User: The target is a beta-lactamase domain protein: MGTVDVYLTTHHGKKTSSSPQMVWALHPKVAIMNNGPTTGGSVEAWTTVHNSPGLLDLWQLHKALLNDKSHNSGESYIANLDEHCEGSWIKLTAAQDGSFTVENSRTGYSKSYKK
The starting nanobody, numbered sequentially rather than by an antibody scheme, is: EVQLQASGGGLVQAGGSLRLSCAASGRISSNYYTAWFRQAPGKEREFVTAISWSGDTTSYTDSVKGRFTISRDNAKNTVYLEMNSLKPEDTAVYYCATMEYRPGRDPGDPDDYAYWGQGTQVTVSS

Modelled complex:
Amino acid sequence: MGTVDVYLTTHHGKKTSSSPQMVWALHPKVAIMNNGPTTGGSVEAWTTVHNSPGLLDLWQLHKALLNDKSHNSGESYIANLDEHCEGSWIKLTAAQDGSFTVENSRTGYSKSYKK
Amino acid sequence: EVQLQASGGGLVQAGGSLRLSCAASGRISSNYYTAWFRQAPGKEREFVTAISWSGDTTSYTDSVKGRFTISRDNAKNTVYLEMNSLKPEDTAVYYCATMEYRPGRDPGDPDDYAYWGQGTQVTVSS
């Protein structure tokens, strides 16, 4: 099985789509969890992705409101914080040299990763 | 223990340039981040930019992208901030800070940074 630089969660990061065997085999450098406020991103799914070997950062489309603080990423990595989503996005931009940038539209925070 | 010395501030006209330096003493490893924060009068301290000491990641707030560049010189244990196309809105005290980064830390949150330098004043006149 090959490795990836960026892993996008399936099924909004629901429990059934984020088995350790599948996610950890990919060795993602960065993960983007496309969860909603109460849909996807369970403590189990979040923890599986967060514990991926070699992972640098976990970005979230939404704060997982059913999780405690220790099972959410820092707010710079989270596009939407409130129950009533403002429509903020996470954008990934890849360059020809294999580097990529992830941006949080809510705050304008961006982070660039070298290959 | 890490000690940080920020320098390079000054008075400059709008459109001008400055280079800030953050010299570190003590042990710094590749998993540390050094960041610049700034604080204008009457405002909260805000994130500006950060770099990992490995050089593999850099971060910026939107208002400075394309104008500011962060870099590092590991031989001198120093991080630099090149500030170009300066605007009056960039007027602030600039602080450098560093932390050991690990999953769960937030580069944009000043409370996650363990070591802080003295501020250096940047004033941009119109």
All structures and binding changes here are computed, not measured.

I'm curious whether the nanobody edit P103→V leaves the target bound more firmly.

Advisor: Yes, predicted binding is firmer. In CDR3, proline only grazes target H50, L55 and L56. Valine packs against all three and adds a backbone hydrogen bond to H50, its branched hydrocarbon probably suiting the leucines. This becomes the best design so far.

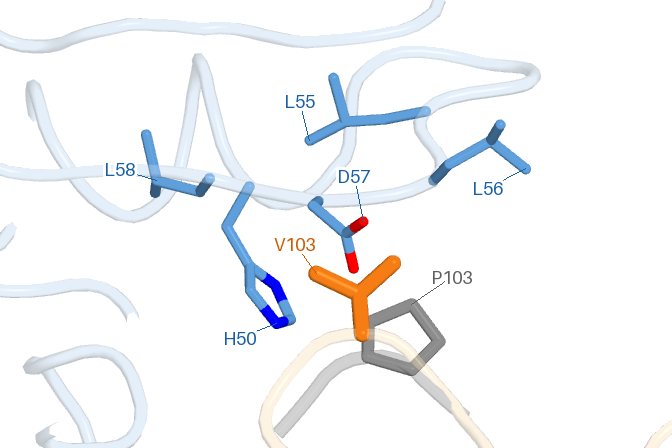
P103→V, with the old side chain gray, the new one orange, and target H50, L55, L56, D57 and L58 blue. Only one of the repeated predictions is pictured each time, with dashes for its possible hydrogen bonds; the text follows the consensus of the predictions, so the two can differ.

User: With G104→P added, does it still hold on as well?

Advisor: No, its predicted hold is far weaker. This CDR3 glycine brushes target H50 and G74, and the variant has no reliable placement. Proline may restrict a backbone that needs flexibility. Glycine stays.

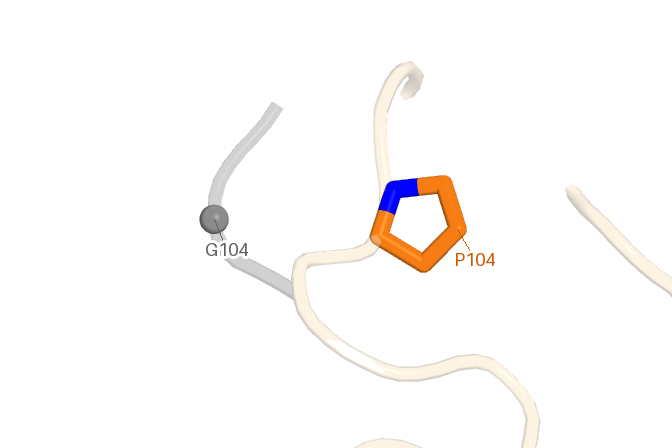
G104→P, laid onto the earlier pose.

User: Does T57→V with R105→L bind less well than the best design so far?

Advisor: Yes, far less well in the model, so both are dropped. In CDR2, valine rests against target K111 and Y113 as threonine does, while CDR3 position 105 still skims target Y77. Elsewhere, hydrogen bonds from binder S59 to target Y109 and binder D62 to target G108 disappear.

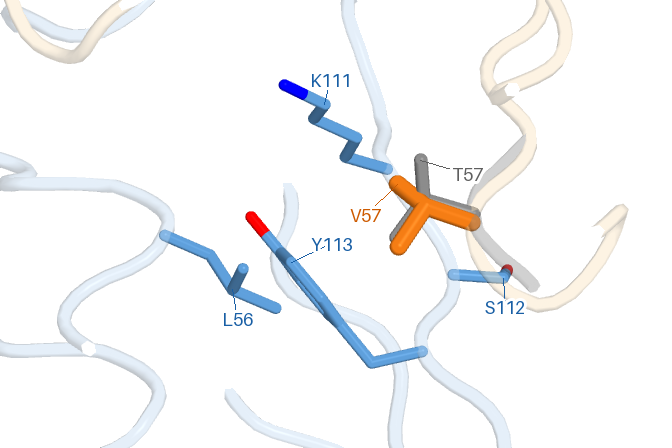
T57→V with target L56, K111, S112 and Y113.

User: Assess whether R105→L with A114→S damages binding.

Advisor: It doesn't; predicted binding improves, and both CDR3 edits are carried forward. Position 105 only grazes target Y77 either way, and neither residue at binder position 114 makes steady contact. The contacts don't explain the gain.

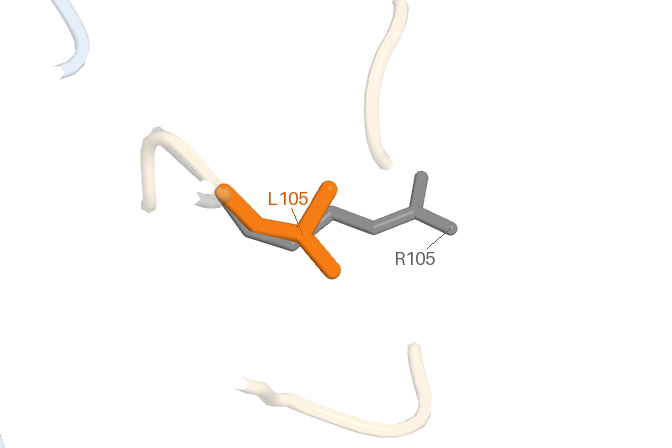
Close-up of R105→L.

User: Does S59→R with P107→R bind more firmly than the best design so far?

Advisor: No, far less firmly by prediction, and neither is kept. S59 in CDR2 lies against target Y109 and K111, and P107 in CDR3 against target Y77 and Y109. The variant cannot be placed confidently; two long, positive side chains may crowd this lysine-bearing patch.

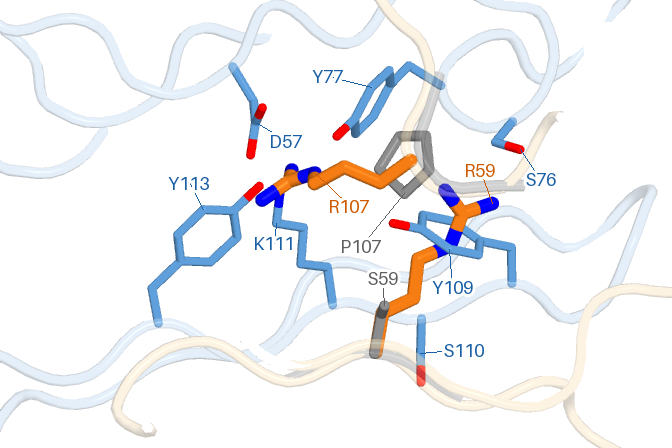
S59→R and P107→R on the earlier pose, with target Y77, Y109 and K111.

User: Does the Y101→L variant hold on as well as before?

Advisor: No, its computed hold is far weaker. Y101 in CDR3 hydrogen-bonds to target D57 and Y77. Leucine's side chain cannot, which may be why no dependable pose emerges. Tyrosine stays.

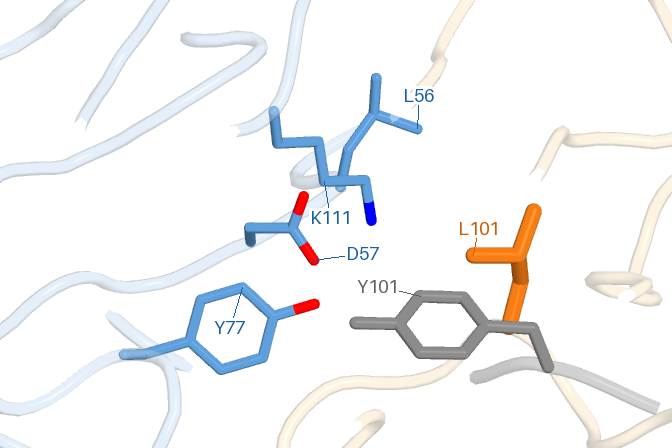
Y101→L with target L56, D57, Y77 and K111.

User: Does G55→E with D106→E bind less well?

Advisor: Yes, predicted binding is weaker, so both are discarded. In CDR2, position 55 trades a glancing contact with target K114 for packing against target L56. In CDR3, glutamate preserves aspartate's contacts with target G74, E75 and S76. However, backbone hydrogen bonds to target K114 and G108 vanish, suggesting a shifted fit.

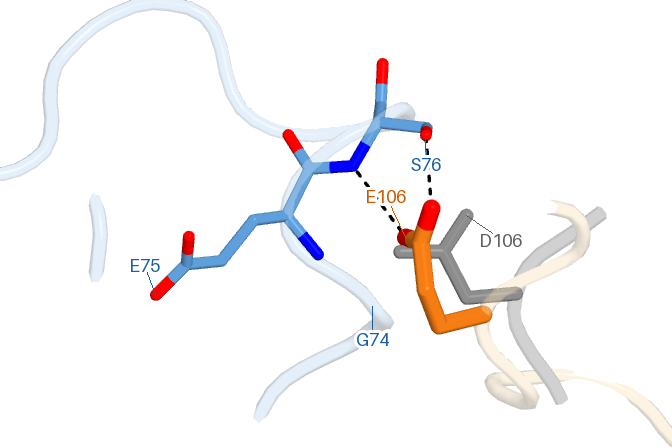
D106→E with target G74, E75 and S76.

User: For this step, assess whether Y33→T with S59→Q damages binding.

Advisor: It does; modelled binding suffers greatly, and neither is kept. Y33 in CDR1 packs against and hydrogen-bonds to target K111, whereas the shorter threonine makes no lasting contact. Glutamine at 59 retains target K111 but loses Y109. Either loss could matter.

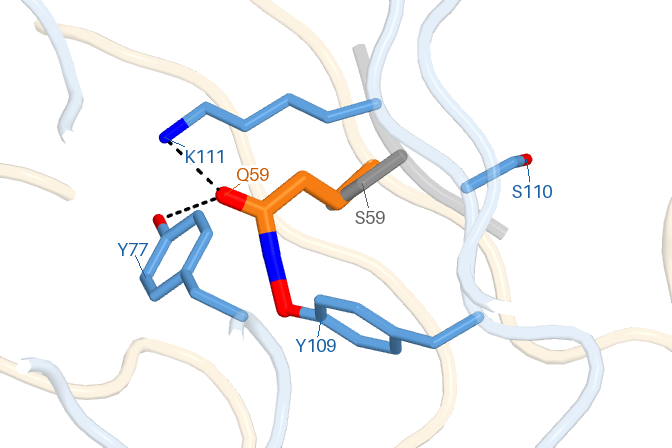
S59→Q with target Y77, Y109, S110 and K111.

User: I'm curious whether S59→H with Y101→F gives a firmer grip.

Advisor: No, the predicted grip is far weaker, so both are dropped. There is no reliable pose. Phenylalanine lacks the hydroxyl for bonding to target D57 and Y77, and histidine may crowd target Y109 and K111, but their effects can't be separated.

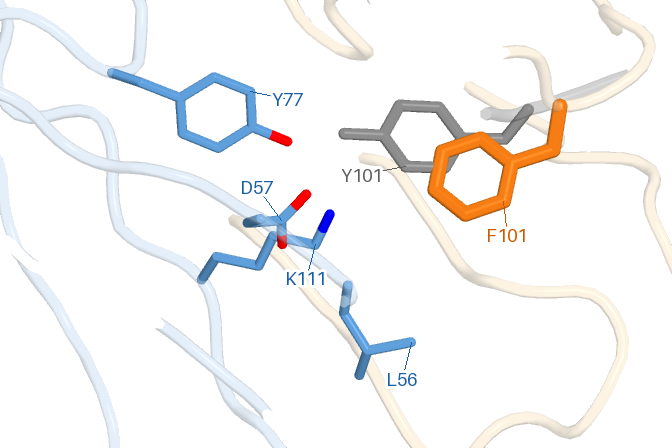
Y101→F on the earlier pose, with target L56, D57, Y77 and K111.

User: Does the D106→N variant still hold on as well?

Advisor: No, it is predicted to hold less well. Asparagine keeps hydrogen bonds to target S76 but loses its packing there and the bond to target E75's backbone, though nearby binder residues gain contacts. Aspartate stays; its charge probably suits the backbone amides starting this helix.

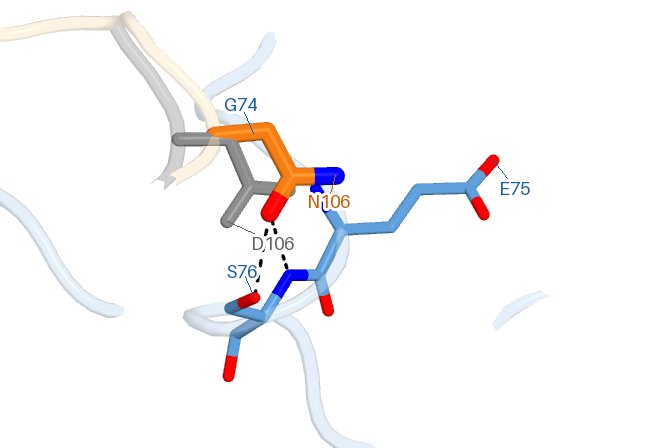
D106→N with target G74, E75 and S76.

User: Does G55→D with G104→T bind less well?

Advisor: Yes, far less well by prediction, so both glycines remain. G55 lightly touches target K114, and G104 target H50 and G74. The variant has no trustworthy placement, perhaps because one or both loops need glycine's small size or flexibility.

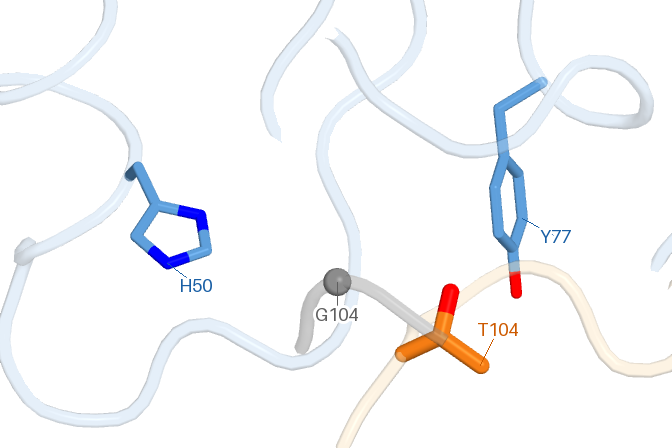
G104→T on the earlier pose, with target H50 and Y77.

User: Assess whether D106→Y damages binding.

Advisor: It does; predicted binding falls sharply, and the edit is dropped. No convincing pose forms. A bulky neutral ring probably cannot reproduce aspartate's compact hydrogen bonding to target E75 and S76.

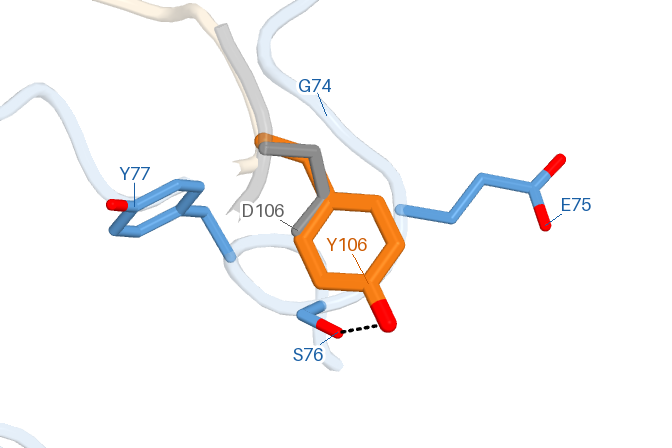
D106→Y with target G74, E75, S76 and Y77.

User: Does L105→E with D111→S leave the target bound more firmly?

Advisor: No, about as firmly in the model, so the best design so far stands. Position 105 still skims target Y77, and binder position 111, also in CDR3, makes no steady contact either way. Backbone bonds gained with target H50 and G74 may offset binder P107's lost packing against target Y109.

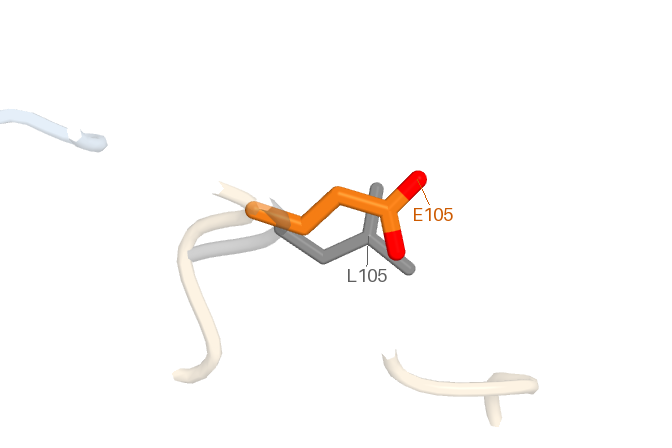
Close-up of L105→E.

User: Does the P107→I variant hold on as well as before?

Advisor: No, its expected hold is far weaker. Proline nestles against target Y77 and Y109, while the isoleucine variant cannot be placed reliably. Proline stays; its ring may both shape the loop and fit these aromatic side chains.

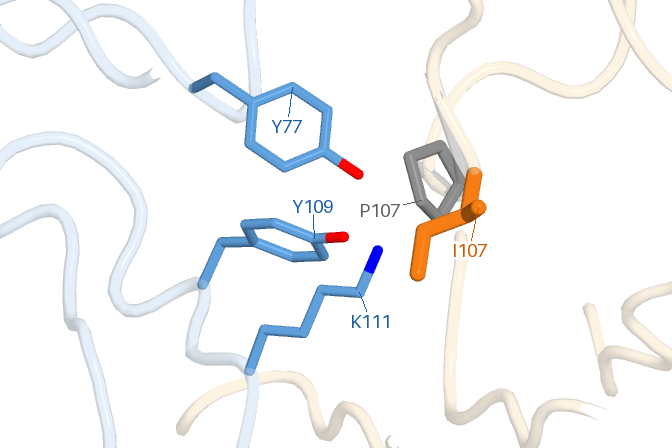
P107→I with target Y77, Y109 and K111.

User: Does T57→V with L105→Q bind less well?

Advisor: Yes, computed binding is far weaker, and neither is kept. Valine still meets target K111 and Y113, and glutamine grazes target Y77. Yet binder D62 loses its backbone bond to target G108, and binder P107 its packing against target Y109.

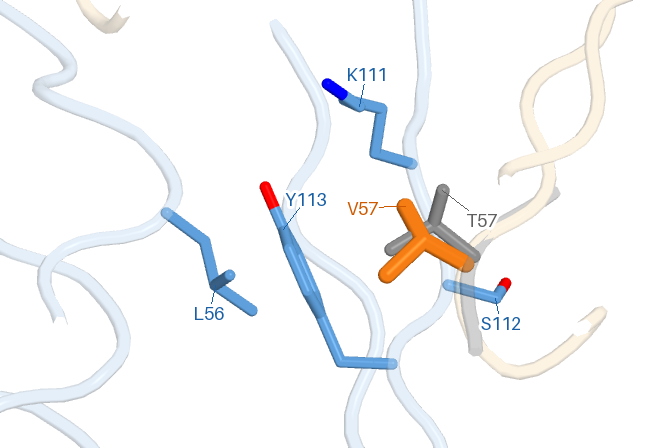
T57→V with target L56, K111, S112 and Y113.

User: Assess whether W53→Y with T57→V damages binding.

Advisor: It does; predicted binding suffers greatly, so both are dropped. Position 53 in CDR2 has no steady contact either way. Valine keeps threonine's packing, but the same contacts with target G108 and Y109 disappear. Every step containing T57→V fares badly, suggesting threonine's hydroxyl matters, though none isolates it.

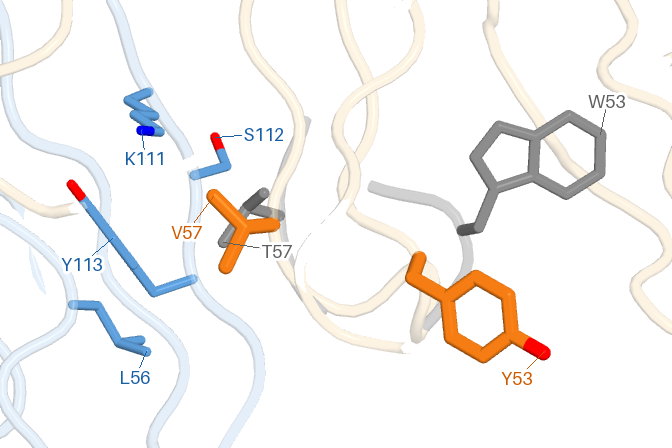
W53→Y and T57→V with target L56, K111, S112 and Y113.

User: I'm curious whether T57→Y with Y101→V binds more firmly.

Advisor: No, far less firmly by prediction, and neither is kept. The variant's placement is uncertain. Valine cannot replace Y101's hydrogen bonds to target D57 and Y77, and tyrosine may be too large for threonine's spot against target K111 and Y113.

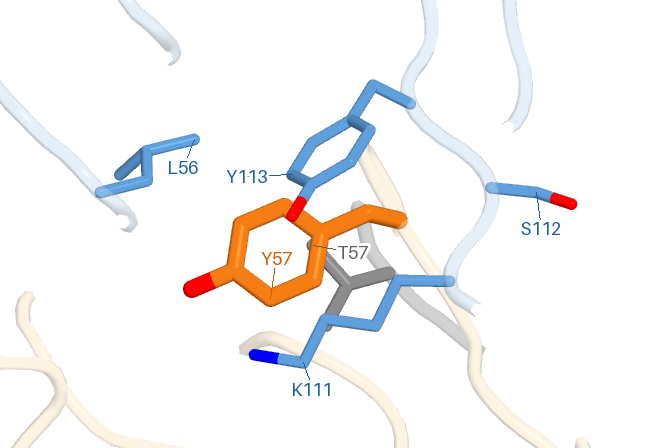
T57→Y with target L56, K111, S112 and Y113.

User: Which design is best overall, and what does this target want from a binder?

Advisor: The best carries P103→V, R105→L and A114→S: EVQLQASGGGLVQAGGSLRLSCAASGRISSNYYTAWFRQAPGKEREFVTAISWSGDTTSYTDSVKGRFTISRDNAKNTVYLEMNSLKPEDTAVYYCATMEYRVGLDPGDPDDYSYWGQGTQVTVSS
It is predicted to bind far better than the start, with moderate confidence in its interface.

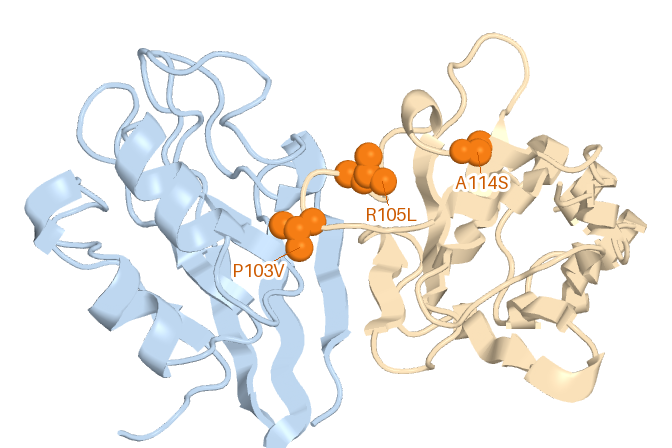
The final complex, with the target pale blue, the binder pale orange and the changed side chains as orange spheres.

The predictions favor backbone pairing from binder D56, T58, Y60 and D62 to target K114, S112, S110 and G108, along a strand. Around it, binder Y33, F47, T57 and a small S59 cover target Y109, K111 and Y113, while binder K65 forms a salt bridge with target E103.

In CDR3, they favor tyrosine at 101 to hydrogen-bond with target D57 and Y77, and hydrophobic valine at 103 against target H50, L55 and L56. They also favor short, charged aspartate at 106 for target E75 and S76, and proline at 107 against target Y77 and Y109. Binder positions 105, 111 and 114 appear more tolerant.

They argue against proline at binder position 104 and against replacing Y101, D106 or P107. Replacing binder Y33, G55 or T57, or enlarging S59, also looks unfavorable, though that evidence comes only from paired edits.